# An antibody Fv against an InsJ-like helix-turn-helix domain

This site asks a binder to cover exposed hydrophobic side chains lying among lysines and other charged groups, while also satisfying the polar backbone of a short loop between helices. The target is the insertion element IS150 protein InsJ-like helix-turn-helix domain-containing protein from Peptoniphilaceae. All structures and outcomes here are computed predictions, untested by experiment.

Target sequence: MTKYSTEFKMKVVKEYLKGNMGYINLAKKYNISNESVVRRWVNAFKIQGYDGLKVSRKNKKYSLDFKLTCT

Starting design: VH: EVQLLESGGGLVQPGGSLRLSCAASGFLSENDILSWVRQAPGKGLEWVSSIFVIGPVTRYADSVKGRFTISRDNSKNTLYLQMNSLRAEDTAVYYCARIHIGGGYGPRSDDVWGQGTTVTVSS VL: QAVLTQPASLSASPGASASLTCTLRSGISVGVYYIIWYQQKPGSPPQYLLRYYSDSLKQQGSGVPSRFSGSKDASANAGILLISGLQSEDEADYYCMIQDLIALVFGGGTKLTVL

Backbone model:
């Protein structure tokens, strides 16, 4: 599960693109685990725009054990 | 170190089309954007369009949306502006510019401008 | 309601200083932008002068004399280009610019005359 909304990622990307703060300092400002996370968001935005910041669906997890509706 | 040279300007009738080119020499970094900026005779600078050097994400001024398309050919290190449905108010010198994005810098983050290419839209 | 407002003209004497202003529209704070400055002489492309965010985050263009400097006036919500020791060659049009993502926003320009 991701800890960051798409809107938050976009806020961070916009701030990076203003040019006053590098990846390391921006990660420190927002308590992001490391600067490579910010770099990844910026690169995803450059390539895919806003859609590049959306959460991947491949890693969804369910508990199906309570499945009242097994089909 | 980075040098930009525009070409493709000329005289065209209203409703016509024209494609501008901007050849870049030197190295463009992943933190660069390339922009088209125009200046009508006796007027100020007006931003037209920008693109990231690395990715396809683009922006356009409202005055040109739907008529102009910015693109880049990485293999030729060349920026393009396809201009369609041209109007008299598109008459200007068109400049190509490289703008560096990122934190505080030394001299290598200078903005760089080409010499411009003139587009005249007249009947 | 222009985003960036510059006075259309300014005159100053040789050897004096000129203070060129670039005022941001109400609701847009000068504090969160680099203010970028360009010089343009007739028949030539714009030339990059400098950019200023703060005294610790600024960059002078290559070959631009140190008598050109940037600052901000927070109370006026404005970027400032200071040209000290004015020379006749400083007579030119001056534009400020800010970035909104990859969009560029220019001021209308100030014509500086050196009398």
């Amino acid at each position: 599960m991701t800890k960051y909304s798409t809107e938050f990622k976009m806020k961070v990307v916009k701030e990076y693109l203003k040019g006053n703060m590098g990846y390391i300092n921006l990660a420190k400002k927002y308590n992001i685990s490391n600067e490579s996370v910010v770099r990844r968001w910026v690169n995803a935005f450059k390539i895919q725009g806003y859609d590049g910041l959306k959460v991947s669906r491949k890693n969804k997890k369910y508990s199906l054990d309570f499945k009242l509706t097994c089909t | 170190e980075v040098q930009l040279l525009e070409s493709g300007g000329g005289l065209v009738q209203p409703g016509g089309s024209l494609r501008l080119s901007c050849a870049a020499s030197g190295f463009l970094s992943e933190n660069d954007i390339l922009s088209w900026v125009r200046q009508a005779p006796g007027k100020g600078l007006e931003w037209v369009s920008s693109i990231f050097v690395i990715g396809p994400v683009t922006r356009y001024a409202d005055s040109v949306k739907g008529r102009f398309t910015i693109s880049r050919d990485n293999s030729k290190n060349t920026l393009y502006l396809q201009m369609n449905s041209l109007r008299a108010e598109d008459t200007a010198v068109y400049y190509c510019a490289r703008i560096h994005i990122g934190g505080g810098y030394g001299p290598r983050s200078d903005d760089v401008w080409g010499q411009g290419t003139t587009v005249t839209v007249s009947s | 309601q222009a985003v960036l407002t510059q006075p259309a003209s300014l005159s100053a004497s040789p050897g004096a200083s000129a203070s060129l202003t670039c005022t941001l529209r109400s609701g847009i704070s000068v504090g969160v932008y680099y203010i970028i400055w360009y010089q343009q002489k007739p028949g030539s492309p714009p030339q990059y002068l400098l950019r200023y965010y703060s005294d610790s985050l600024k960059q002078q263009g290559s070959g631009v004399p140190s008598r050109f400097s940037g600052s901000k006036d927070a109370s006026a919500n404005a970027g400032i280009l200071l040209i000290s020791g004015l020379q006749s060659e400083d007579e030119a049009d001056y534009y400020c610019m800010i970035q909104d993502l990859i969009a560029l926003v220019f001021g209308g320009g100030t014509k500086l005359t050196v009398l």

Numbering is sequential along each chain, not an antibody scheme. Binder residues are marked VH or VL, and unmarked residues are the target's. Each variant is built on and compared with the reference, the best design so far.

## Variant 1

VH Phe52→Asp with VH Val57→Tyr leaves the predicted hold on the target far looser. In the reference, both CDR-H2 residues lie against Lys46, and VH Phe52 also touches Leu17 and Phe45. The variant cannot be placed reliably. A charge on this nonpolar patch or crowding by tyrosine could be responsible.

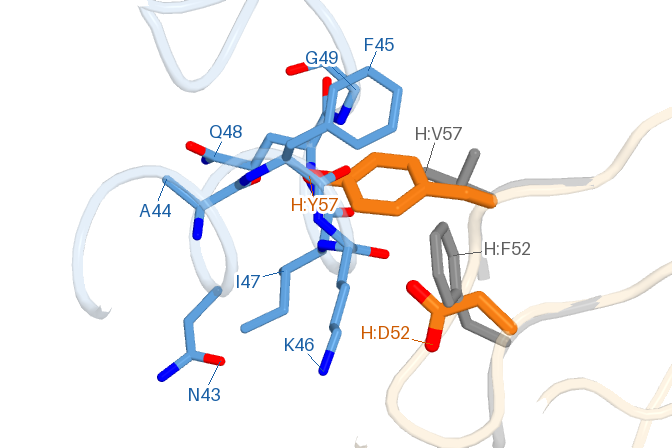
VH Phe52→Asp and VH Val57→Tyr overlaid on the reference pose, with old side chains gray, new ones orange and target residues, including Phe45 and Lys46, blue. Each close-up shows one of several predicted models, with close polar atoms joined by dashes; some don't hold up in repeat predictions, and the text doesn't count them.

## Variant 2

The model suggests that VH Gly55→Arg, VH Val57→Tyr and VH Ile101→Glu leave affinity far lower than before. Originally VH Gly55 grazes Lys46 and Ile47, VH Val57 meets Lys46, and VH Ile101 of CDR-H3 covers Leu17. No dependable binding geometry emerges. Added bulk and badly placed charges are plausible causes that cannot be separated.

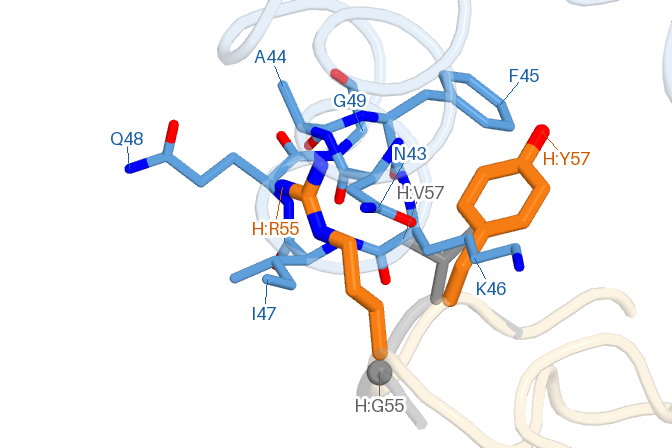
VH Gly55→Arg and VH Val57→Tyr overlaid on the reference pose, near Lys46 and Ile47.

## Variant 3

VH Ile54→Thr with VL Tyr34→Asn makes for a far better predicted binder and becomes the reference. VH Thr54 hydrogen-bonds to Lys46, where isoleucine has no stable contact. In CDR-L1, tyrosine packing on Gly19 and Asn20 gives way to hydrogen bonds with Asn20 and the Lys18 backbone.

The binder shifts, pairing the VH Val57 backbone with Lys46 and the VH Ile101 backbone with Lys18 and Gly19, while VH Asn31 and VL Tyr53 lose their bonds to Lys46 and Asn20, respectively. Small polar side chains may allow a closer fit, though neither substitution can take sole credit.

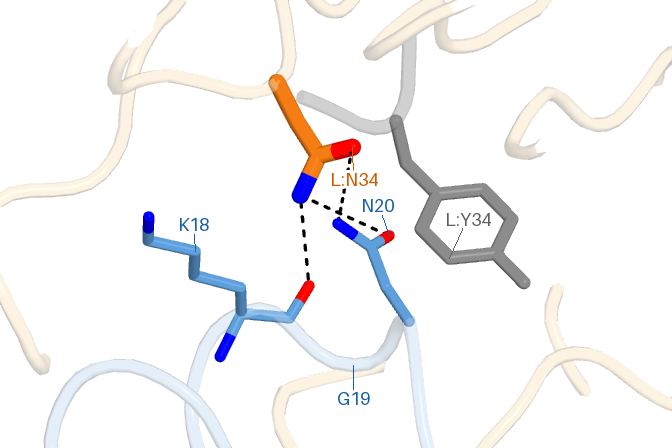
VL Tyr34→Asn beside Lys18, Gly19 and Asn20.

## Variant 4

With VH Gly104→Arg, VL Val32→Gly and VL Leu101→Ile, the predicted effect is a tighter hold, and all three are carried forward. Where glycine only brushes the target loop, VH Arg104 forms a salt bridge with Glu35 and backbone hydrogen bonds with Tyr23 and Ile24. VL Gly32 retains a backbone bond to Lys18, and VL Ile101 keeps Lys14 and Phe45 but leaves Met10. The pose moves again, undoing the VH Ile101 backbone bonds. Arginine seems the likeliest contributor, but is not isolated here.

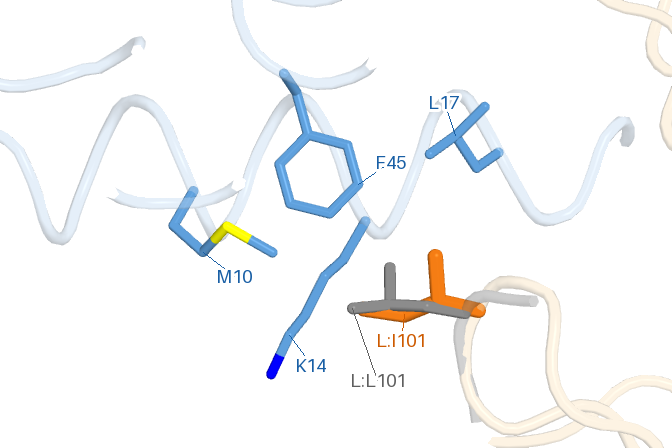
VL Leu101→Ile near Met10, Lys14, Leu17 and Phe45.

## Variant 5

VH Arg104→Ser, VH Tyr105→Gly and VH Arg108→Tyr leave the modelled hold far looser. CDR-H3 loses the Glu35 salt bridge, the backbone bonds to Tyr23 and Ile24, and its ring against Ile24. VH Tyr108 still engages Gly19 and adds a bond to Asn20, apparently too little to compensate.

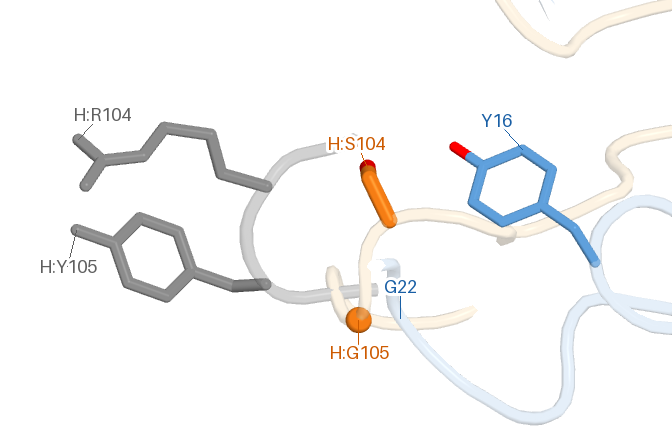
VH Arg104→Ser and VH Tyr105→Gly near Tyr16 and Gly22, with the reference overlaid on the new pose.

## Variant 6

The model suggests that VL Val32 restored by the substitution VL Gly32→Val leaves affinity about where it was, so glycine stays. Either residue bonds to Lys18 through its backbone, which needs no particular side chain. This position probably contributes little to the gain in variant 4.

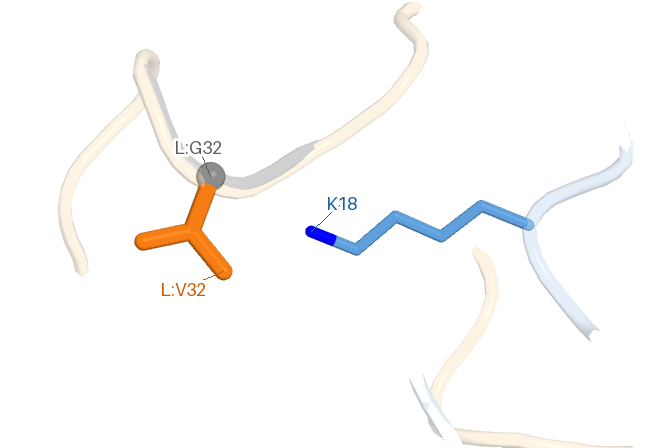
VL Gly32→Val beside Lys18.

## Variant 7

VL Leu57→Ile makes for an essentially unchanged binder in the prediction, and leucine is retained. Both isomers rest on Asn20 from CDR-L2. Nearby VL Tyr53 loses its contact with Asn20 at no evident cost.

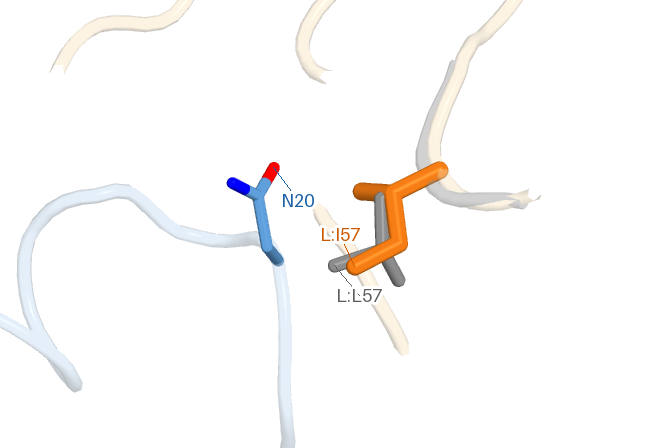
VL Leu57→Ile beside Asn20, with the reference overlaid on the new pose.

## Variant 8

For VH Ile101→Leu with VH Arg104→Gly, the computed effect is a looser hold. VH Leu101 keeps Leu17 but no longer reaches Tyr16. VH Gly104 gives up the salt bridge and backbone pairing, and VH Thr54 loses its bond to Lys46. Glycine could in principle make the same backbone bonds, so their loss suggests that arginine's side chain helps position CDR-H3.

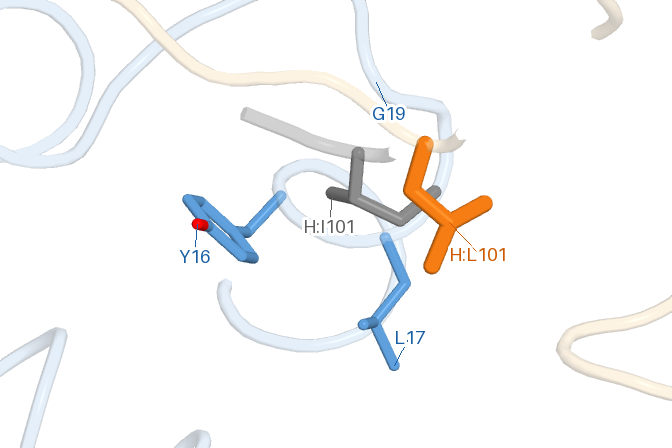
VH Ile101→Leu near Tyr16, Leu17 and Gly19.

## Variant 9

VH Asn31→Glu with VH Arg104→Phe leaves the predicted hold looser. In CDR-H1, VH Glu31 preserves a hydrogen bond to Tyr16 but drops those to Tyr23 and Lys46. VH Phe104 merely skims Tyr16 and Gly22, so bulk alone seems unable to reproduce arginine's bonds to Glu35 and the target backbone. Either substitution could contribute to the loss.

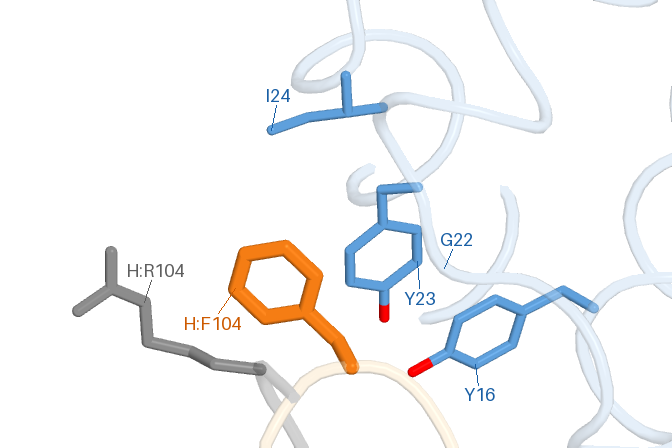
VH Arg104→Phe near Tyr16, Gly22, Tyr23 and Ile24, with the reference overlaid on the new pose.

## Variant 10

The model suggests that VL Gln99→Leu leaves affinity higher than before, and this variant becomes the reference. Glutamine at this CDR-L3 position has no lasting contact, whereas leucine lies against Lys18, probably along the nonpolar stem beneath its charge. Elsewhere VH Val57 reaches Phe45, VH Pro107 meets Gly19 and the VH Gly103 backbone bonds to Tyr16, although VH Asn31 releases Tyr16 and Tyr23.

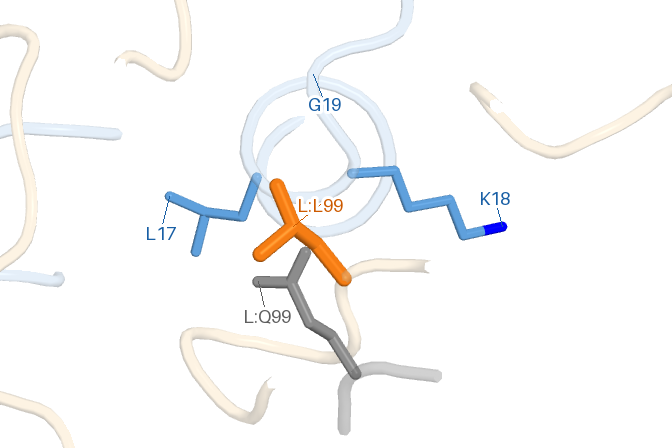
VL Gln99→Leu beside Leu17, Lys18 and Gly19.

## Variant 11

VH Thr54→Ile, VH Gly103→Ile and VL Tyr53→Phe make for a far worse predicted binder. VH Ile54 touches Lys46 but lacks a hydroxyl to bond with it. VH Ile103 trades backbone bonds to Tyr16 and Tyr23 for packing against Asn20 and Met21, and neighbouring VH Arg104 loses its backbone pairing. VL Phe53 keeps Asn20 but not Met21. A branched side chain may distort CDR-H3, although the three effects are not separated.

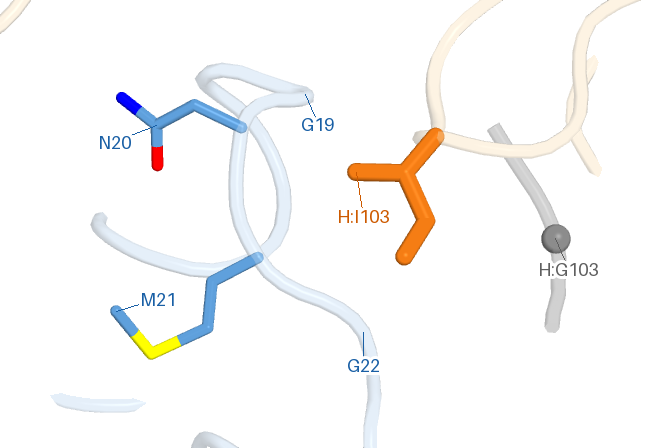
VH Gly103→Ile near Asn20 and Met21, with the reference overlaid on the new pose.

## Variant 12

For VH Val57→His alone, the expected effect is a far looser hold. Valine fits against Phe45 and Lys46 and pairs with the Lys46 backbone, while the histidine variant finds no reliable placement. A larger, more polar ring probably does not fit, consistent with the tyrosine in variants 1 and 2.

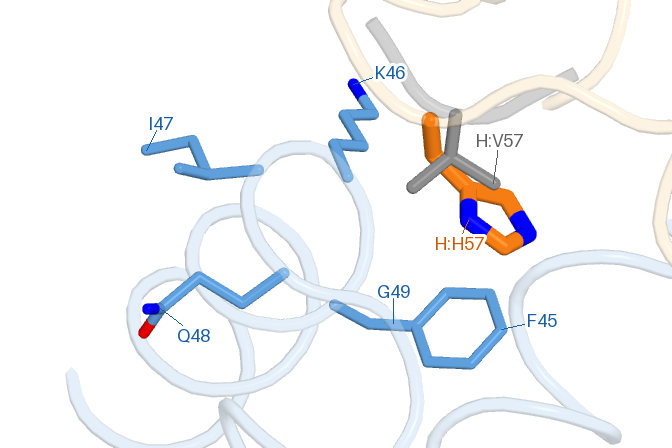
VH Val57→His near Phe45, Lys46 and Ile47.

## Variant 13

VH Arg104→Ser alone leaves the predicted hold far looser. Contacts with Glu35, Tyr23 and Ile24 disappear, along with the VH Gly103 hydrogen bonds and the VH Tyr105 packing on Ile24. This isolates arginine's importance and suggests that it anchors its neighbours. The contacts do not explain why the glycine and phenylalanine variants suffer less.

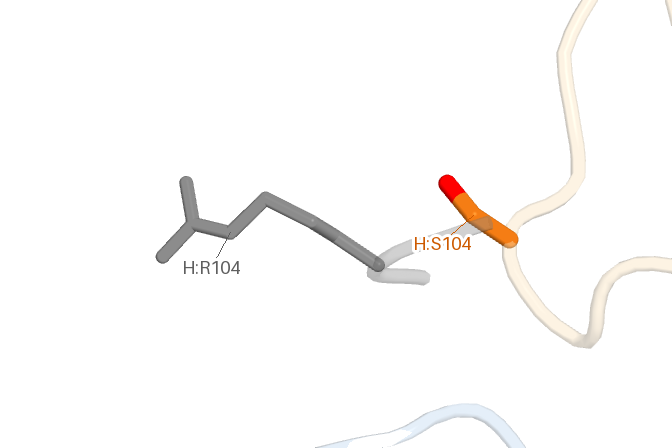
VH Arg104→Ser, with the reference overlaid on the new pose and no target residue close enough to draw.

## Variant 14

The model suggests that VH Phe52→Tyr leaves affinity far lower than before. The ring still meets Leu17 and Lys46 but loses Phe45, as does VH Val57, and the bond from VH Thr54 to Lys46 breaks. The added hydroxyl may lack room or a partner in this nonpolar patch, displacing CDR-H2.

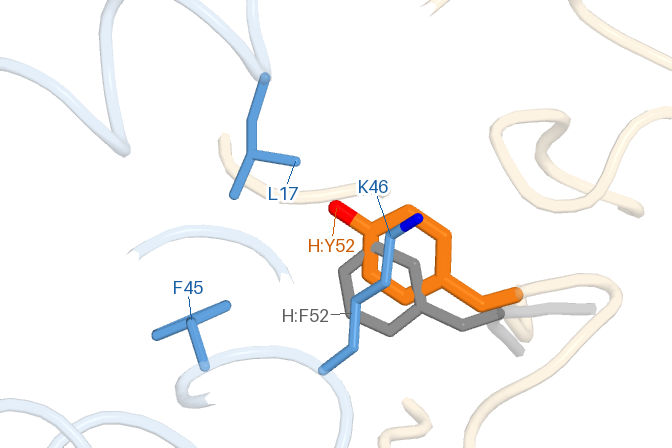
VH Phe52→Tyr among Leu17, Phe45 and Lys46.

## Variant 15

VL Gly32→Asn makes for much the same predicted binder and is not adopted. In the current reference this backbone bonds to Asn20, and asparagine preserves the bond. As with valine, the side chain appears to matter little.

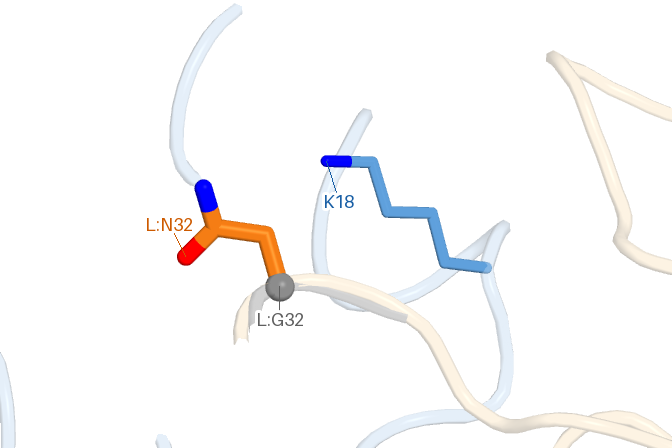
VL Gly32→Asn near Lys18.

## Variant 16

With VH Pro56→Trp, VH Gly106→Leu and VL Tyr33→Ser, the modelled effect is a far looser hold. The binder sits differently, with VH Trp56 against Lys14 and Leu17, whereas proline covers Ile47. VH Leu106 loses glycine's light contact with Met21 and Gly22, and VL Ser33 loses tyrosine's packing on Lys18. Added bulk, lost packing or both may drive the rearrangement.

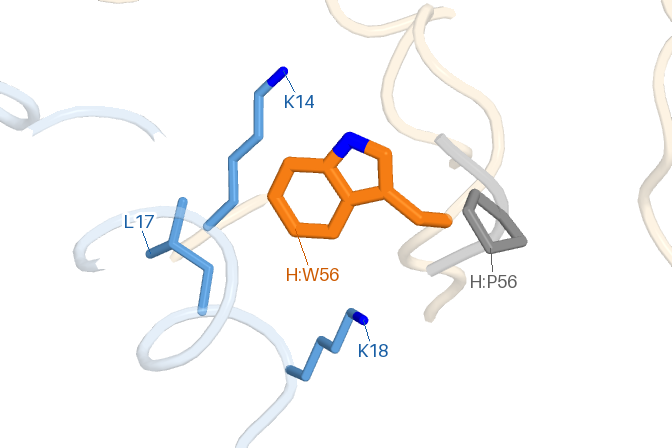
VH Pro56→Trp near Lys14, Leu17 and Lys18, with the reference overlaid on the new pose.

## What the predictions favor

The best design is variant 10, predicted to bind far better than the start. It carries VH Ile54→Thr, VH Gly104→Arg, VL Val32→Gly, VL Tyr34→Asn, VL Gln99→Leu and VL Leu101→Ile, and its interface is modelled with confidence.

Final design: VH: EVQLLESGGGLVQPGGSLRLSCAASGFLSENDILSWVRQAPGKGLEWVSSIFVTGPVTRYADSVKGRFTISRDNSKNTLYLQMNSLRAEDTAVYYCARIHIGGRYGPRSDDVWGQGTTVTVSS VL: QAVLTQPASLSASPGASASLTCTLRSGISVGGYNIIWYQQKPGSPPQYLLRYYSDSLKQQGSGVPSRFSGSKDASANAGILLISGLQSEDEADYYCMILDIIALVFGGGTKLTVL

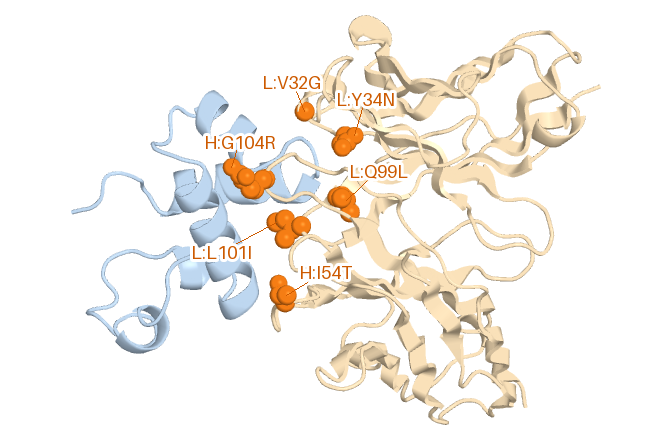
The final complex, with the target pale blue, the binder pale orange and side chains that differ from the start as orange spheres.

The predictions favor closely fitting nonpolar side chains on the patch formed by Leu17, Phe45 and Lys46, namely VH Phe52 and the compact VH Val57. They also favor VH Arg104, which reaches Glu35 while its backbone pairs with Tyr23 and Ile24, and hydrophobic VL Leu99 against Lys18. Single substitutions support each of these choices.

Small polar residues, VH Thr54 by Lys46 and VL Asn34 by the target loop, also appear favorable, as does the flexible VH Gly103, though this evidence comes from combined substitutions. VL positions 32 and 57 tolerate the alternatives tried. The changes to avoid, by these predictions, are polar groups at VH 52, rings at VH 57 and replacement of the arginine at VH 104.